Student: How does a binder hold on to an exposed strand edge beside a greasy helix face? The backbone needs hydrogen-bond partners, while the nearby side chains need nonpolar cover.

Tutor: That is the problem posed by this site on a POTRA domain-containing protein. All structures and binding outcomes here come from a prediction model, with nothing measured in an assay.

Student: The target sequence is: MFLYPIFAFSENIKIVSNVPVKVDDLLRKVGPFYLGVAPLREIQITRKLFRLEITYYEEPVINIQFKDGIFALTKTGFLIEKGNLNLPLTFANFSSSSYNKLMGSLIIYCKDNNLLNIIKSLEIFGGDVAFVDKNGILVIIGKGDYELKMNEYIKALEILSKRVKHIKSIDLRFNLQAVIAWRENG

The starting design, a 64-residue minibinder, is: MDDELDRLYVARFGAPFYGPPIFEVIDEDTSDPDEVVRVYRVRVKNKGGRWIEFAILSRRRRRR

Structure prediction before any mutation:
Amino acid sequence: MFLYPIFAFSENIKIVSNVPVKVDDLLRKVGPFYLGVAPLREIQITRKLFRLEITYYEEPVINIQFKDGIFALTKTGFLIEKGNLNLPLTFANFSSSSYNKLMGSLIIYCKDNNLLNIIKSLEIFGGDVAFVDKNGILVIIGKGDYELKMNEYIKALEILSKRVKHIKSIDLRFNLQAVIAWRENG
Amino acid sequence: MDDELDRLYVARFGAPFYGPPIFEVIDEDTSDPDEVVRVYRVRVKNKGGRWIEFAILSRRRRRR
Repeated sequence: MFLYPIFAFSENIKIVSNVPVKVDDLLRKVGPFYLGVAPLREIQITRKLFRLEITYYEEPVINIQFKDGIFALTKTGFLIEKGNLNLPLTFANFSSSSYNKLMGSLIIYCKDNNLLNIIKSLEIFGGDVAFVDKNGILVIIGKGDYELKMNEYIKALEILSKRVKHIKSIDLRFNLQAVIAWRENG
Repeated sequence: MDDELDRLYVARFGAPFYGPPIFEVIDEDTSDPDEVVRVYRVRVKNKGGRWIEFAILSRRRRRR
């Protein structure tokens, strides 16, 4: 009996992953020639007699409480089972079935920039990504450019600091402009 | 500016406005040497003939 090189046969590669991953994408990044050079945090590779097992695991970085339960968000924007209690928590005023990758990217951006505490809840506004901030202001992001739009939001609050309690919403869906609606009860 | 105001009005209020909007600068941030940020008070007459008010924060580059 003799051993075969497992990576010589495509059917001899088994992927175990907590997130969706394509074999070709994973193998392109690491390839057989990178095995054993340095450990990759998300990737563990085990040689079995007639197969190569690749375990790909993304750590949860944030817990999100949706209407239908708590899920964890990975750094690449996938929802997985709830992480441990030490992770930051944010809230979504919709079910996990309405989650999209733009929302995940916004949440991760906010975490990485110490802005997560500003978000009272994530919202969907007419199919667009939005959130309610701690001041009760509805902030409408739209469908992209969340880094630019978060900076515009922060600038708007800085400039309008004396009027924050009078702001009902900040609509950021327009290029280089923020549209501010006022509350009736001033 | 007119096309952008119409887009903002339709997106926010669901209708085009009648006549030219009235703009008033109510705040300004010139702390960045490359950029001026202004807040406009905007009053427009809506489709039903009522005046409505909102604000626009606009960012413009100073370097030319």

How do they meet?

Tutor: The binder's third strand pairs with the target's edge, with backbone hydrogen bonds from A55 to target I180, L57 to A178 and R59 to L176. Its sheet also rests against the target helix bearing A156, I159 and L160, while its first helix covers target F174 and V179. Each mutant is compared with the template, the best design so far.

Student: What do R12H and F54Y do?

Tutor: Predicted binding stays about the same. In the binder's helix, position 12 trades a hydrogen bond to target S169 for packing on F174 and V179. In the pairing strand, the ring at 54 shifts from target V179 to A181. Binder D27 loses its salt bridge to target R163, so gains and losses may cancel. Neither change is kept.

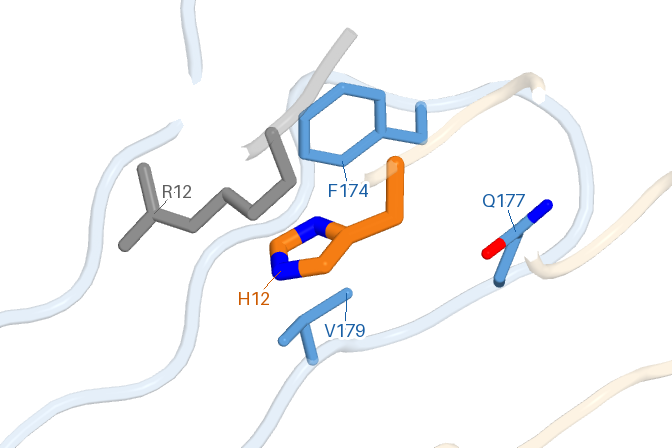
R12H near target F174, Q177 and V179, with the old binder laid onto the new pose; the old side chain is gray, the new one orange and the target blue. The close-ups each come from a single predicted structure, whose polar contacts are dashed; the text goes by what most predictions agree on, which may be fewer bonds.

Student: And R12L with F54P?

Tutor: This mutant is predicted to bind far worse. It has no reliable docked position, so there are no new contacts to read. Proline lacks a backbone NH and fits poorly within a strand, making it the likelier cause, though R12L could contribute.

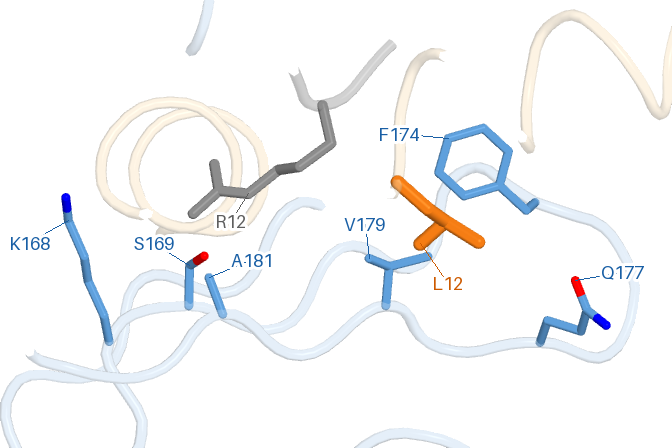
R12L laid onto the earlier design's pose, near target S169, F174 and V179.

Student: What about F54Y with L57I?

Tutor: The pair is predicted to strengthen binding and becomes the template. L57 touched A156 on the target helix; I57 reaches A156, I159 and L160 and keeps the backbone bond to A178. Y54 again meets target A181. This comes despite binder D27 and D29 losing salt bridges to target R163 and K155. Isoleucine branches next to the backbone, which favors strands, and it seems to suit this nonpolar patch. Since F54Y brought no gain alongside R12H, I suspect L57I, but neither change appears alone.

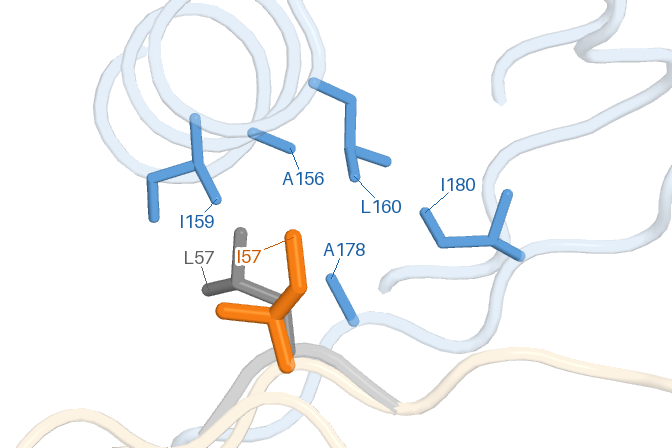
L57I among target A156, I159, L160, A178 and I180.

Student: Suppose we combine R12Y and I57L?

Tutor: Predicted binding weakens, so the template stays. In the template, R12 lies against target F174 and V179; tyrosine keeps both and adds D171. Leucine at 57 holds target A156 and I159 but lets go of L160. That fits a preference for isoleucine's shape, although Y12 may share the blame.

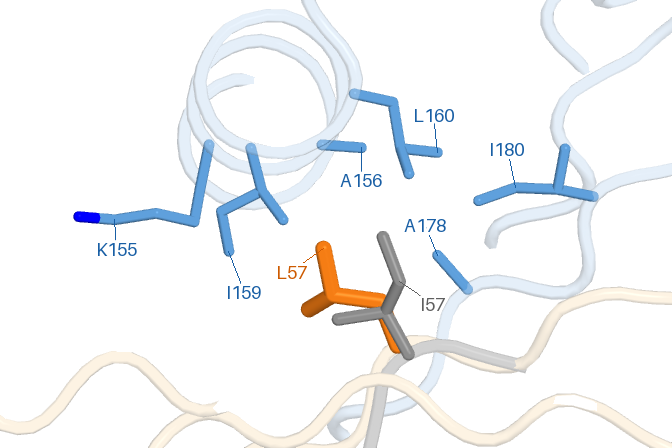
I57L beside target A156, I159, L160 and I180.

Student: How do R12Q and I56V fare?

Tutor: They leave predicted binding essentially unchanged and are not carried forward. Q12 only grazes target F174. In the pairing strand, I56 touched target Q177 and V179, and the shorter valine keeps just V179. Apparently the lost contacts contribute little.

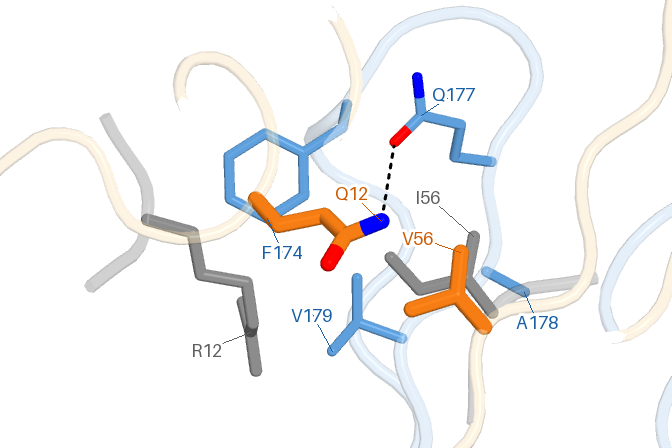
R12Q and I56V near target F174, Q177 and V179, with the old binder laid onto the new pose.

Student: And V37M with I57V?

Tutor: The mutant is predicted to bind about as well as the template, which stays. V37, in the binder's second strand, hardly reached target I159, whereas methionine lies against both I159 and K155. V57 keeps isoleucine's contacts and adds target I180. Valine shares that branching near the backbone, which may explain the tolerance, though M37 could be offsetting a loss.

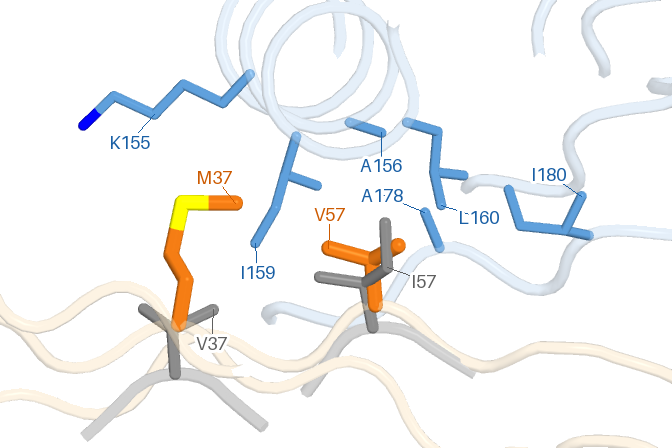
I57V and V37M with target K155, A156, I159, L160 and I180.

Student: What happens with S58P and R59H?

Tutor: Together they are predicted to weaken binding. At the end of the pairing strand, R59 forms a salt bridge with target E152, despite also sitting near the positive K155. H59 touches E152 and keeps the backbone bond to L176, but the salt bridge is gone. Position 58 only brushes target L176 and Q177 either way, yet proline might strain the strand. Either change could be responsible.

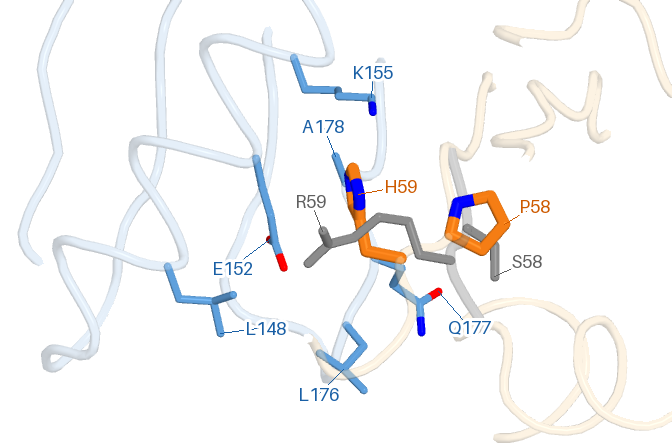
R59H and S58P near target E152, K155, L176 and Q177.

Student: What about L5I with Y54S?

Tutor: That mutant is predicted to bind worse. Position 5, in the binder's helix, skims target Q177 before and after. Y54 rested on target A181, while the small serine only grazes I180 and W182. Losing the ring's cover over the target strand is the more plausible cause.

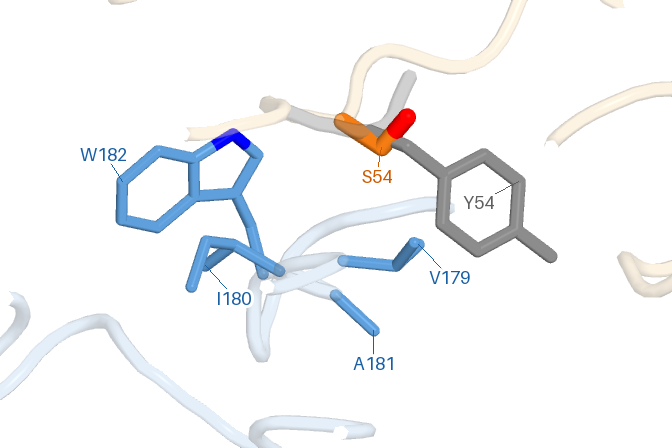
Y54S beside target V179, I180, A181 and W182.

Student: And E4M with R59E?

Tutor: Predicted binding drops sharply. The model cannot place this binder with confidence. E4, in the helix, had no steady target contact in the template, whereas R59 paired with target E152. A glutamate there would face another negative charge, so repulsion is a reasonable guess.

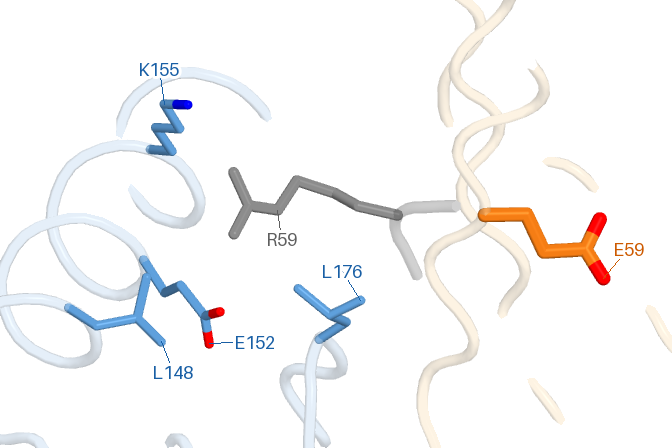
R59E laid onto the earlier design's pose, near target E152, K155 and L176.

Student: What do R12F and I57N give?

Tutor: They are predicted to weaken binding greatly. Again no dependable pose emerges. Asparagine would put a polar amide against target A156, I159 and L160, whose side chains offer no hydrogen bonds to repay its loss of water. Position 12 has accepted other changes, so I suspect N57, without being able to clear F12.

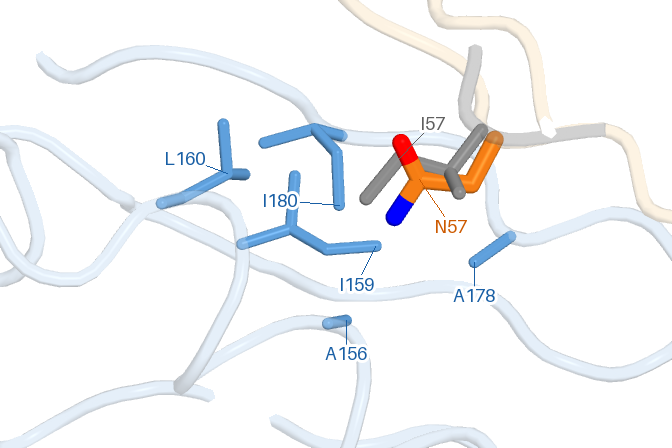
I57N laid onto the earlier design's pose, among target A156, I159, L160 and I180.

Student: How about L5F with I57Y?

Tutor: This one is predicted to bind much worse. F5 just brushes target Q177, as leucine did. Y57 keeps the backbone bond and touches target K155, A156, I159 and A178, but loses L160. Its long, flat side chain may fit poorly between strand and helix, however many neighbors it touches.

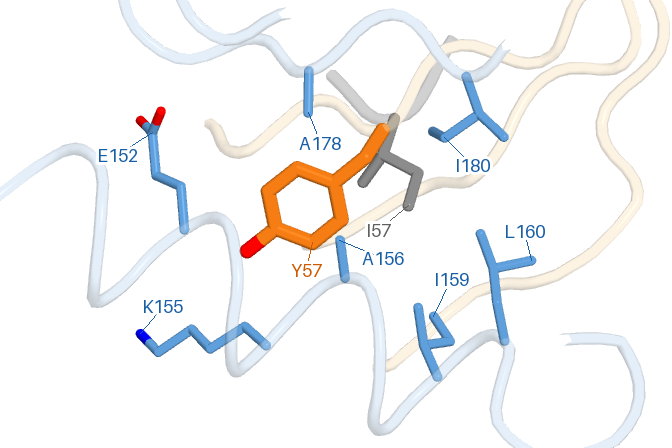
I57Y with target K155, A156, I159, L160 and A178.

Student: And R7K with L8E, both in the binder's helix?

Tutor: There is little difference in predicted binding, and the template stays. Position 7 has no steady target contact either way. L8 lay against target F174 and Q177, and glutamate gives up both, while binder Y9 picks up V179. That may compensate, or this helix may simply matter less than the strand.

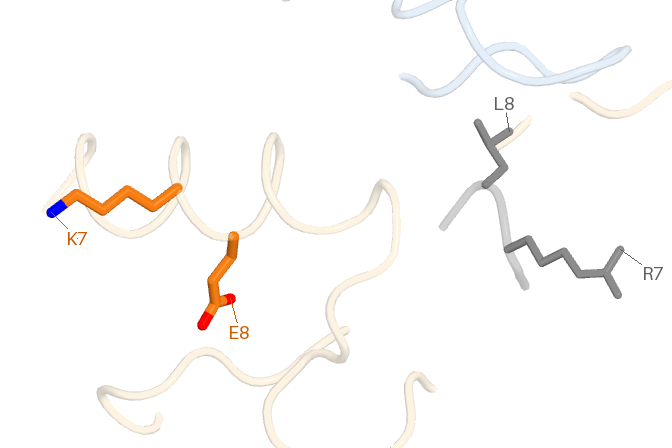
L8E and R7K, with the old binder laid onto the new pose and no target residue close enough to be drawn.

Student: What about L5F with I57F?

Tutor: The prediction is for far weaker binding. F5 now rests on target Q177. F57 touches target A156, I159 and I180 and keeps its backbone bond, but misses L160. Since it lacks tyrosine's hydroxyl, ring shape looks like the shared problem. Both aromatic mutants also carry L5F, however, so that remains an inference.

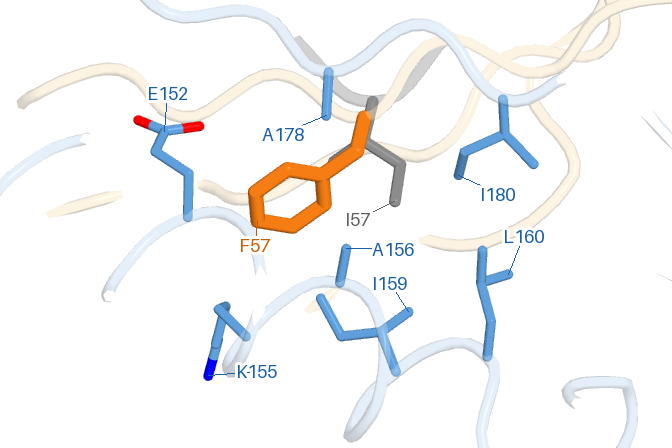
I57F with target A156, I159, L160 and I180.

Student: And E53A with I57P?

Tutor: Binding is predicted to be far worse. No trustworthy pose remains. E53 lay against target W182, which alanine would struggle to reach. Probably more serious, proline removes the NH that position 57 can offer target A178, along with isoleucine's fit against the helix.

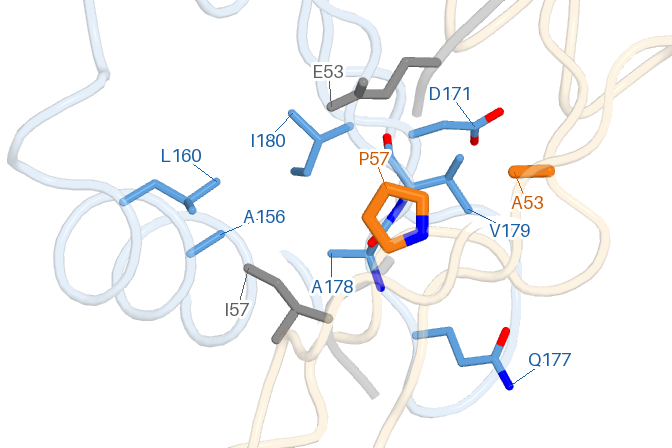
I57P and E53A laid onto the earlier design's pose, near target A156, L160, A178 and I180.

Student: What do L5M and I56W do?

Tutor: This mutant is predicted to bind better and becomes the template. M5 only skims target Q177, like leucine. W56 keeps isoleucine's packing on target V179 and turns the Q177 contact into a hydrogen bond, plausibly because tryptophan combines a broad nonpolar face with a ring NH. Binder S58 also gains a hydrogen bond to Q177, while A11 meets target F174 and Y54 meets I180. The contacts point toward W56, though they cannot separate it from M5.

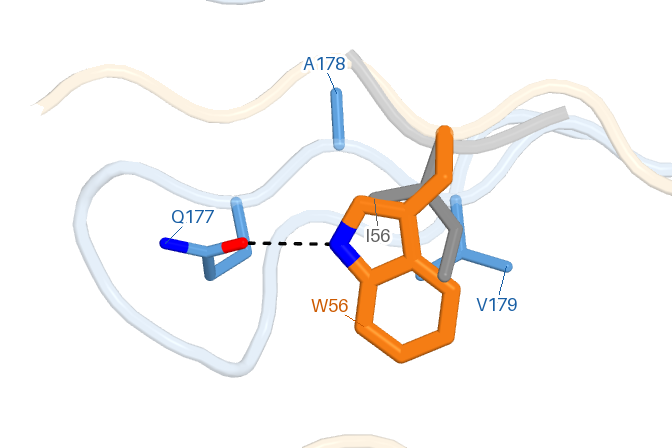
I56W beside target Q177, A178 and V179.

Student: Which design comes out best overall?

Tutor: That one, carrying L5M, F54Y, I56W and L57I. It is predicted to bind far better than the start, with a confidently modelled interface.

Its sequence is: MDDEMDRLYVARFGAPFYGPPIFEVIDEDTSDPDEVVRVYRVRVKNKGGRWIEYAWISRRRRRR

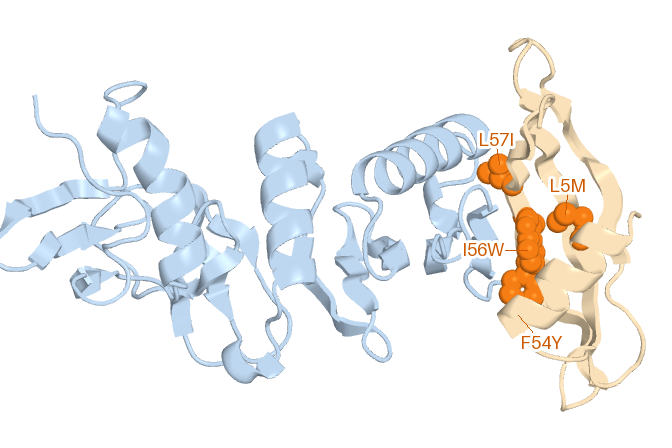
The final complex, with the target pale blue, the binder pale orange and side chains that differ from the start as orange spheres.

Student: So what does this target want from a binder?

Tutor: The predictions favor an intact strand, with binder positions 55, 57 and 59 bonded to the backbone of target I180, A178 and L176. At 57 they favor a compact, branched, nonpolar side chain against target A156, I159 and L160: isoleucine, or perhaps valine. They favor an aromatic ring at 54 over target V179 to A181, and tryptophan at 56, covering V179 and hydrogen bonding to Q177. Arginine is the favored choice at 59, near target E152, although that salt bridge is not among the final design's contacts. The binder's helix, beside target F174, seems more forgiving.

With the caution that every change came paired, the predictions argue against proline in the pairing strand, aromatic or polar side chains at 57, serine at 54 and a negative charge at 59.